The target, a DUF3889 domain-containing protein from Bacillales, has the sequence: MLGTLLFASILSLVVTPVNDQATMESSEFSFQQAIFESGAELAEEAIRACEKRFGREIQLPPQVPAVAFTHQYGRCYGTHAGLDEHLEIHYRNEFKPENDYRIELYPVENRQQLEHLSFQALELTEQTTANFYKGPLNTLQLLVFEKADWQYLITTANRASTEIGQRELTDIAQSLIHAVNRREPAYAKWGTLAVTETKRKYNMDVVDYLYMGRTKISSVLAEEKFKLWLKKGNVEFGVYVTVSYHPVTDQILSIRYEEI

The starting design is a 79-residue minibinder with the sequence: MVEKYAPYGLEPEDFEVPEEDTEESLKKVRKFIEKLKKVLLEHEDEISDEDLVELEQIEFFFFMVYGRILKRIRERKRR

The predicted pose of the binder on its target:
């Protein structure tokens, strides 16, 4: 939410009369309502809007960082607020604010210049490189690379996470470079489903979450696997949750559980 | 609201995006980025994880603003 959306949200919230709408509306604000009031859209709607704006297809990396996210949303930015037109897709976790991941796409004819940062060049393939930046607090990491018509800026503001680093961001970029021409939905939808259904099944809080990856078993069967940590009072344990679905239709087929 | 960062020396006007793509604007943005980095380094233990994430994202946003201003200045010089 907080990178480009935060700055747009900061500007919007400064002019938004939330306090004028009475304390009731402020007390009704939830994580989702704050996202909605910032002008965010469903990721699919933001992608479609930017495909229309730029007149070209948008392809997202088929992988995201293997940490828990509860929400995925986006915004197709026009020229304003100090930045050029671009798409932003933002992954967040309602319960773990450190799980914050963003993908920004700029058309290559208007690629963003970040030469003022001290990048480490990384090899994605024999013919493709990326630029990696890590901030002084290990909370901001940025990978910049290009594929086809798009410059990608992948960021995480995940403070002190050892699970999202240079290798993980590189893996994400490589997954896109090697992908065939197929839009992959972000796995956040399946992660949200896994968390929701696991909370329902066990009647427990999900206090941690690890994305274990995707397996395409056939043209009609794919699986997303998650490791969730459950807690209620003094009882805690882990569970592997596997969501099986049809990769073309996105129809859920089953959810399996393996207690640890 | 960025007002919560004022105790650390980050006034609300510091977060304003320059309207003009000038050398002066570039210096202001660089100065703010440096100030923000200093706050993050010096006050990490006093700032919540949620607010640290917010500040790092604001820093990234200004990295992008800086780059855009620099590009615009260079394009004007080539005319």
């Amino acid at each position: 939410m907080l990178g480009t959306l935060l700055f747009a949200s900061i500007l919007s919230l400064v002019v938004t009369p939330v306090n004028d709408q009475a304390t009731m509306e402020s007390s009704e604000f939830s994580f989702q309502q704050a996202i909605f009031e910032s002008g965010a859209e469903l990721a699919e709607e933001a992608i479609r809007a930017c495909e229309k704006r730029f007149g070209r297809e948008i392809q997202l990396p088929p992988q995201v960082p293997a940490v828990a996210f509860t929400h995925q949303y986006g915004r197709c930015y026009g020229t304003h607020a100090g930045l050029d037109e671009h798409l932003e897709i933002h992954y967040r976790n309602e319960f773990k604010p450190e799980n914050d991941y963003r993908i920004e796409l700029y058309p290559v004819e208007n690629r963003q210049q970040l030469e003022h940062l001290s990048f480490q060049a990384l090899e994605l393939t024999e013919q493709t490189t990326a630029n990696f930046y890590k901030g002084p607090l290990n909370t901001l990491q940025l990978l910049v690379f290009e594929k086809a018509d798009w410059q990608y800026l992948i960021t995480t503001a995940n403070r002190a996470s050892t699970e999202i680093g240079q290798r993980e961001l590189t893996d994400i970029a490589q997954s896109l470079i090697h992908a065939v021409n197929r839009r992959e939905p972000a796995y956040a939808k399946w992660g949200t489903l896994a968390v929701t259904e696991t909370k329902r099944k066990y009647n427990m809080d999900v206090v941690d979450y690890l994305y274990m990856g995707r397996t395409k078993i056939s043209s009609v069967l794919a699986e997303e696997k998650f490791k969730l940590w459950l807690k209620k009072g003094n009882v805690e344990f882990g569970v592997y949750v596997t969501v099986s679905y049809h990769p073309v239709t996105d129809q859920i087929l089953s959810i399996r559980y393996e207690e640890i | 609201m960025v007002e919560k960062y004022a105790p650390y020396g980050l006034e609300p006007e510091d977060f304003e995006v320059p309207e003009e793509d000038t050398e002066e604007s570039l210096k202001k943005v660089r100065k703010f980025i440096e100030k923000l980095k200093k706050v993050l380094l010096e006050h990490e233990d006093e700032i919540s994880d949620e607010d640290l994430v917010e500040l790092e994202q604001i820093e990234f946003f200004f990295f992008m603003v800086y780059g855009r201003i620099l590009k615009r200045i260079r394009e004007r010089k080539r005319r």

The site comprises target strands bearing R102, E104, Y106, L140, L142, L153, T155 and A157, bordered by loops that include G82 to D84, Q112 to L117, L137, T139 and R159. The binder meets it mainly through helix 3. All structures and binding outcomes here come from computation, and none has been measured. Each mutant is made from, and compared with, the best design so far, called the reference.

M64K, in helix 3, is predicted to be beneficial. The methionine lies against target Y106, Q112, L114 and L153, whereas the lysine forms a salt bridge with target E104. The pose shifts, and binder Q57 gains a hydrogen bond to target T155. Pairing with the nearby acid may be worth more than the packing given up. This mutant becomes the reference.

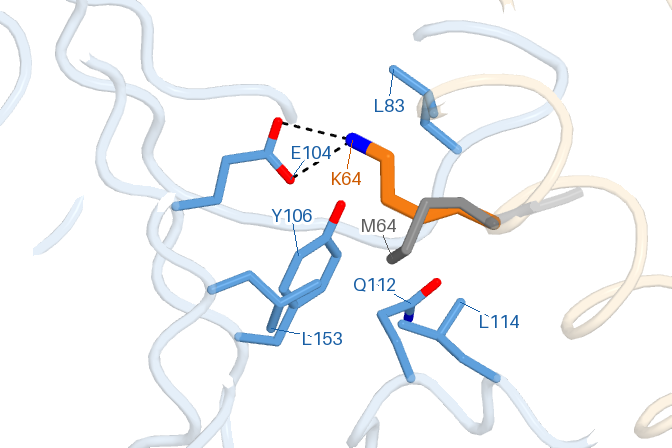
M64K near target E104, Y106, Q112, L114 and L153, with the old side chain gray, the new one orange and target residues blue. Dashes in these pictures mark polar contacts in a single prediction; the description keeps to bonds found in a majority of the models.

The helix 2 mutant L41S is a poorer predicted binder and is set aside. Leucine rests on target L137, but the small, polar serine keeps no lasting contact. As the pose moves, binder V53 and Q57 also leave target D100 and R102. The hydrophobic contact probably helps to seat the binder.

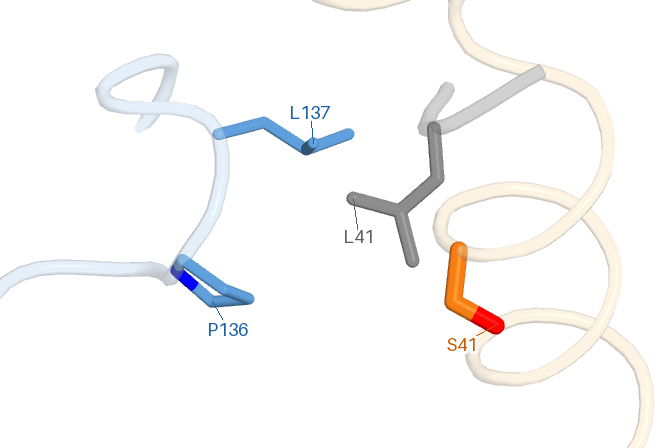
L41S beside target P136 and L137.

For Y66F, in helix 3, the predicted effect is negative. Either ring lies against target H116, so the local contacts do not explain why removing the hydroxyl matters, although the pose changes and binder Q57 loses its hydrogen bond to target T155. Tyrosine stays.

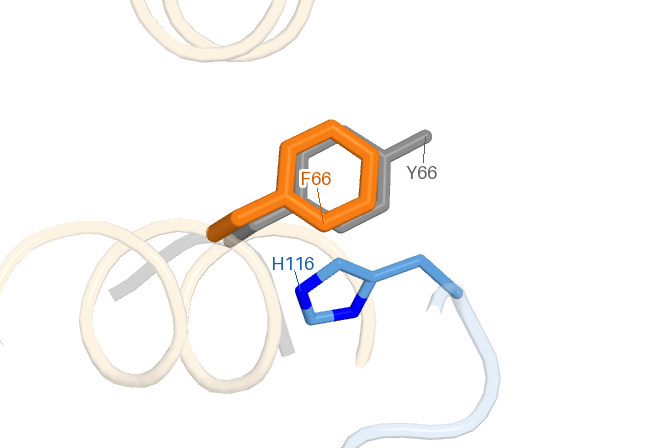
Y66F beside target H116.

Together, I58Y and K64R in helix 3 are predicted to be strongly deleterious, and both are discarded. Neither residue at 58 holds a stable target contact here. Arginine preserves the salt bridge to target E104 and adds packing against target L83 and Q112, but in the altered pose binder L41 leaves target L137, and binder Q57 and F60 leave target T155. Either bulkier side chain could be responsible; keeping the charge pair is evidently not enough.

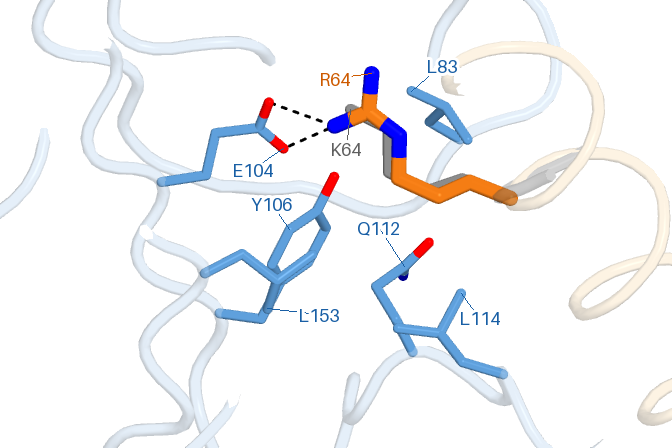
K64R among target L83, E104, Y106, Q112, L114 and L153.

Combining E44M in helix 2 with E56T in helix 3 gives a better predicted binder. Residue 44 trades a salt bridge with target R159 for a backbone hydrogen bond to it and packing against target L137. The shorter, uncharged T56 retains target T139 and L140 and also contacts A157. The pose adjusts, and binder I47 gains its own backbone hydrogen bond to R159. This fairly nonpolar patch may prefer uncharged partners, though neither mutation can be credited alone. Both enter the reference.

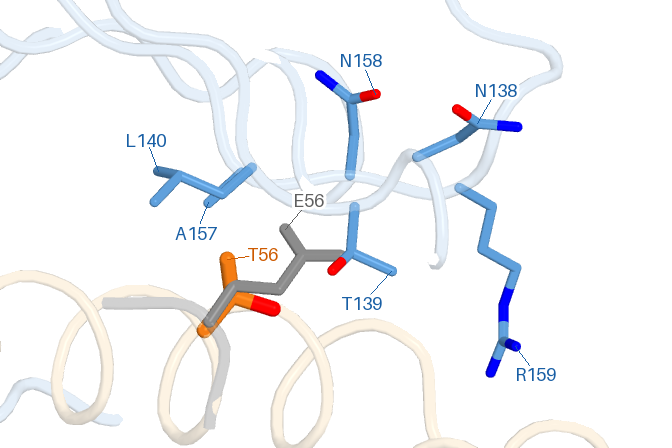
E56T with target T139, L140, A157 and R159.

R68K, in helix 3, is predicted to be neutral and is not adopted. Lysine maintains the salt bridge with target D84 and the contact with G82, but lacks arginine's hydrogen bonds to the backbone of target G82 and L83. Those bonds appear dispensable when the positive charge remains.

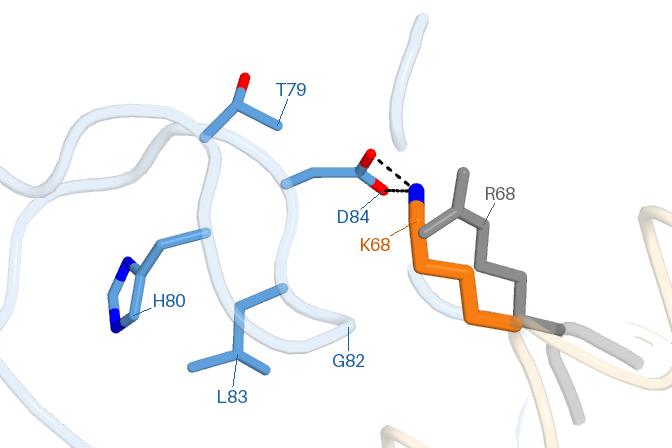
R68K beside target G82, L83 and D84.

The predicted effect of F61L, also in helix 3, is negligible. Both side chains sit against target L83, suggesting that this hydrophobic contact does not require an aromatic ring. The reference keeps phenylalanine.

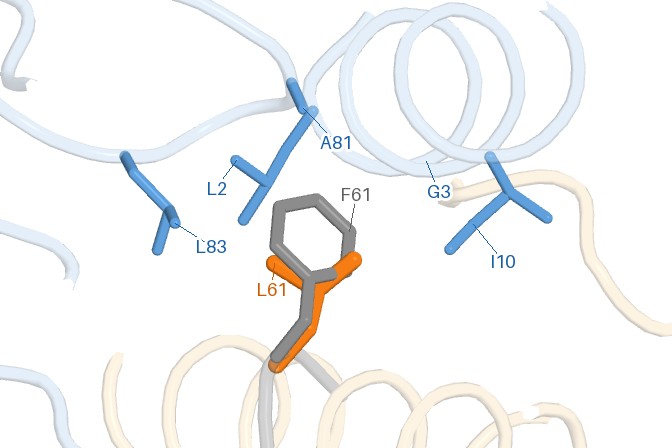
F61L near target A81 and L83.

L70N, further along the helix, leaves predicted binding essentially unchanged and is dropped. Leucine only grazes target E115, while asparagine hydrogen-bonds to it. Binder L40 and L52 meanwhile lose contact with target L137 and T139, which may offset the new bond.

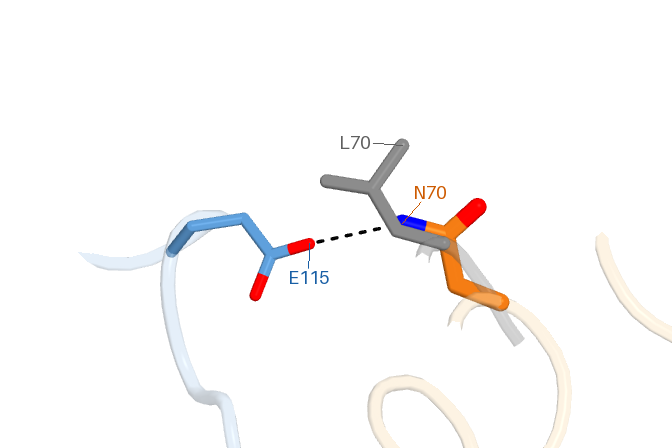
L70N beside target E115.

E54K, a charge reversal in helix 3, is predicted to be neutral. Glutamate has no persistent partner, whereas lysine lies against target I35 and F36, and the binder's N-terminus also reaches F36. These contacts outside the main site seem to add little, and E54 stays.

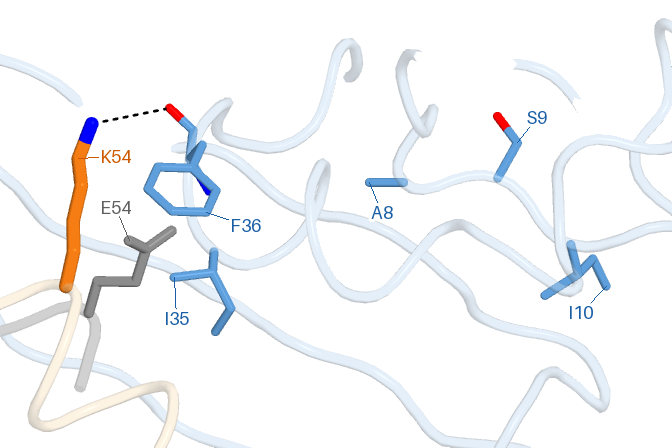
E54K near target I35 and F36.

The helix 3 pair D49Y and F60N makes a much poorer predicted binder and is rejected. Tyrosine still contacts target R159 but cannot form aspartate's salt bridge with it. F60 covers target L140, L142, L153 and T155, of which asparagine retains only L140. Uncovering these leucines is a plausible cause, although the lost salt bridge may contribute.

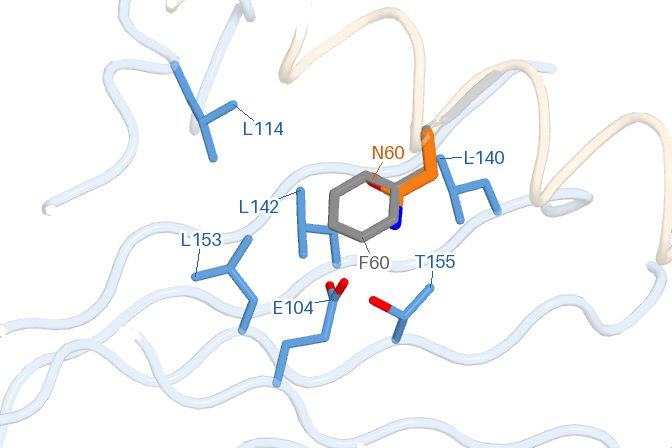
F60N with target L140, L142, L153 and T155.

With F63Q and K71Y, both in helix 3, the predicted effect is positive. Glutamine gives up phenylalanine's packing on target Y133 and L140, keeps the L117 contact and the backbone hydrogen bond to target H116, and adds a further hydrogen bond to that histidine. Tyrosine, like the lysine it replaces, leans on target Q113. Elsewhere, binder T56 gains a hydrogen bond to target T139. A polar partner may suit H116, but the gain belongs to the pair, which is carried into the reference.

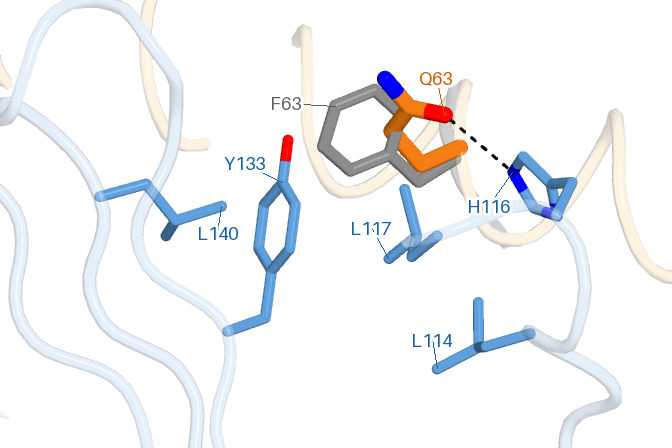
F63Q with target H116, L117, Y133 and L140.

D45E in helix 2 and Q63E are together predicted to be neutral. Either acid at 45 only brushes target R159. Although the pose shifts, glutamate at 63 reproduces glutamine's hydrogen bonds to target H116 and its contact with L117, which may explain why the charge is tolerated. Neither mutation is kept.

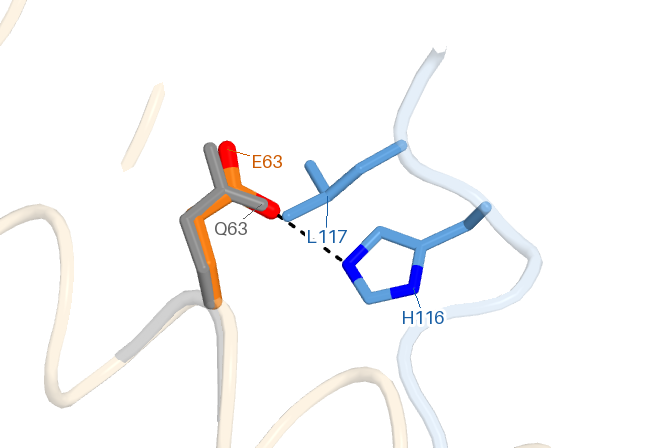
Q63E beside target H116 and L117, with the old binder laid onto the new pose.

V53L with G67S, in helix 3, is predicted to be deleterious, so the reference stands. Valine contacts target D100 and A157, but leucine keeps only D100. Glycine scarcely meets target Q113 and H116, while serine touches target L114 and hydrogen-bonds to its backbone. The binder moves, and its L52 loses target T139 and N158. Added bulk at either position may disturb the seating of the helix.

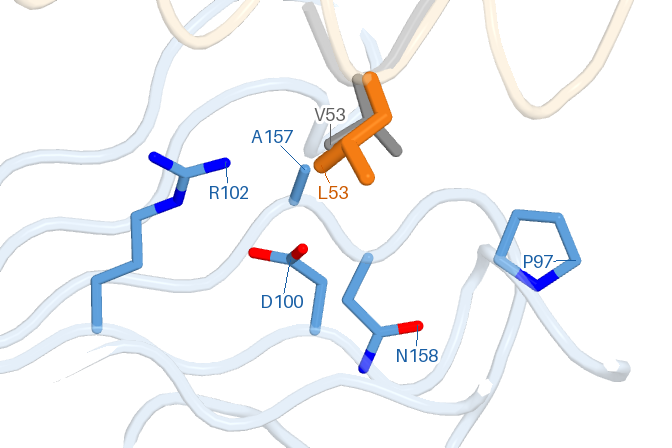
V53L near target D100, R102 and A157.

The mutant carrying S48Q, in the loop before helix 3, and Q57I, within the helix, is an equivalent predicted binder and is not taken forward. Residue 48 remains marginal to target R159. Isoleucine packs against target R102 and A157 as glutamine does, but cannot hydrogen-bond to T155. That bond therefore seems optional, and its loss is a weak explanation for the earlier Y66F result.

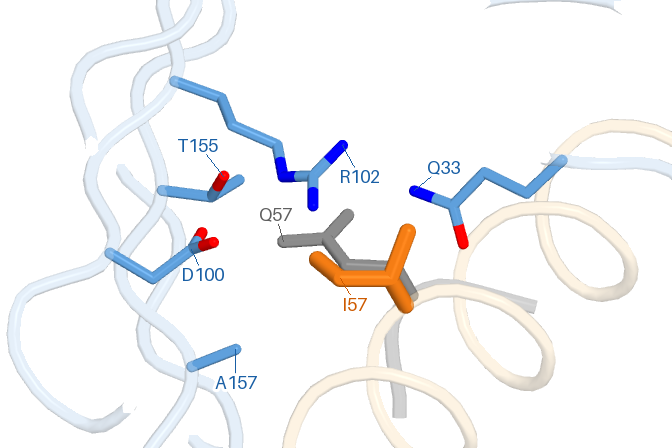
Q57I with target R102, T155 and A157.

Q63H has no appreciable predicted effect. Histidine preserves the hydrogen bonds to target H116 and the contact with L117, and its ring also rests against H116. Hydrogen-bonding ability seems to matter more here than the exact side chain. Glutamine is retained.

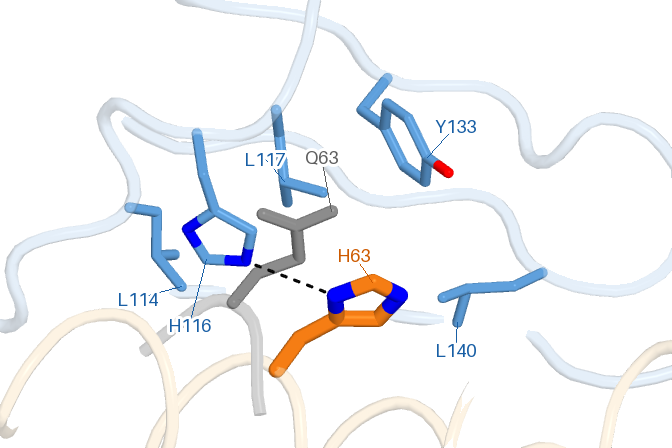
Q63H beside target H116 and L117.

For L52K with F60Q, in helix 3, the predicted effect is strongly negative, and neither is adopted. Leucine packs against target T139, N158 and R159, whereas lysine, possibly repelled by that arginine, finds no stable partner. Glutamine hydrogen-bonds to target E104 and T155 but abandons L142 and L153. The pose shifts, breaking the backbone hydrogen bonds from binder M44 and I47 to R159. Both polar replacements of F60 thus accompany large predicted losses, which points to a need for hydrophobic bulk, though neither is tested alone.

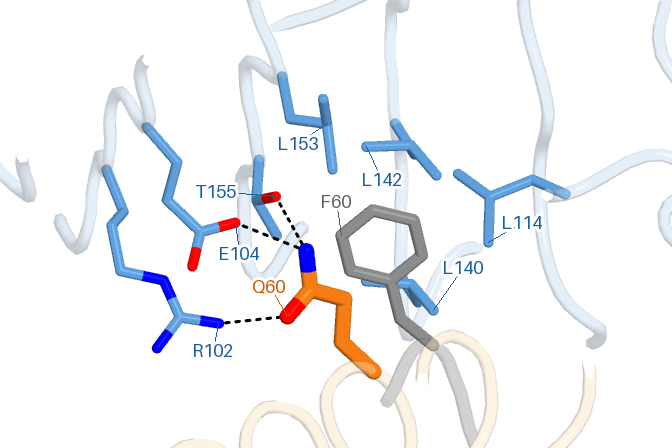
F60Q with target E104, L140, L142, L153 and T155.

The best design overall carries E44M, E56T, F63Q, M64K and K71Y. It is a far better predicted binder than the starting design, and its interface is modelled with confidence. Its sequence is: MVEKYAPYGLEPEDFEVPEEDTEESLKKVRKFIEKLKKVLLEHMDEISDEDLVELTQIEFFFQKVYGRILYRIRERKRR

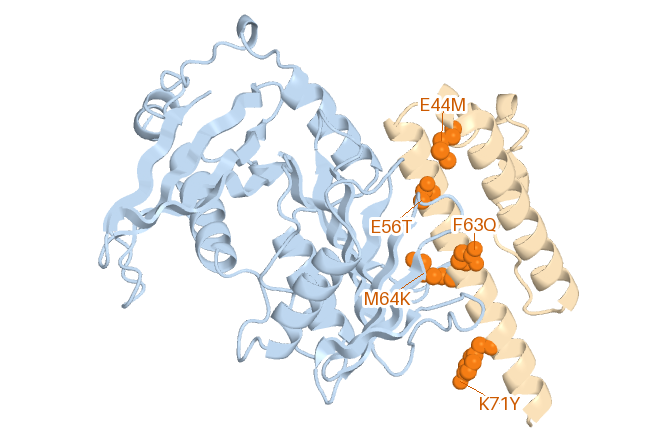
The final complex, with the target pale blue, the binder pale orange and side chains that differ from the start as orange spheres.

For this target, the predictions favor a helix with a hydrophobic center and matched polar groups around it. Binder position 60 appears to need a large nonpolar side chain over target L140, L142 and L153. Single mutations support lysine at 64, opposite target E104, leucine at 41, against target L137, and tyrosine at 66, against target H116. Paired mutations suggest methionine at 44, threonine at 56, tyrosine at 71 and a hydrogen-bonding residue at 63, together with retention of D49 and L52 beside target R159. Binder positions 54, 57, 61, 68 and 70 accept the substitutions tried.

The predictions disfavor serine at binder position 41, phenylalanine at 66 and polar residues at 60, and they counsel caution with added bulk at 53, 58, 64 or 67. A new hydrogen bond or peripheral contact is not in itself expected to improve binding, particularly when it comes at the cost of the central hydrophobic packing.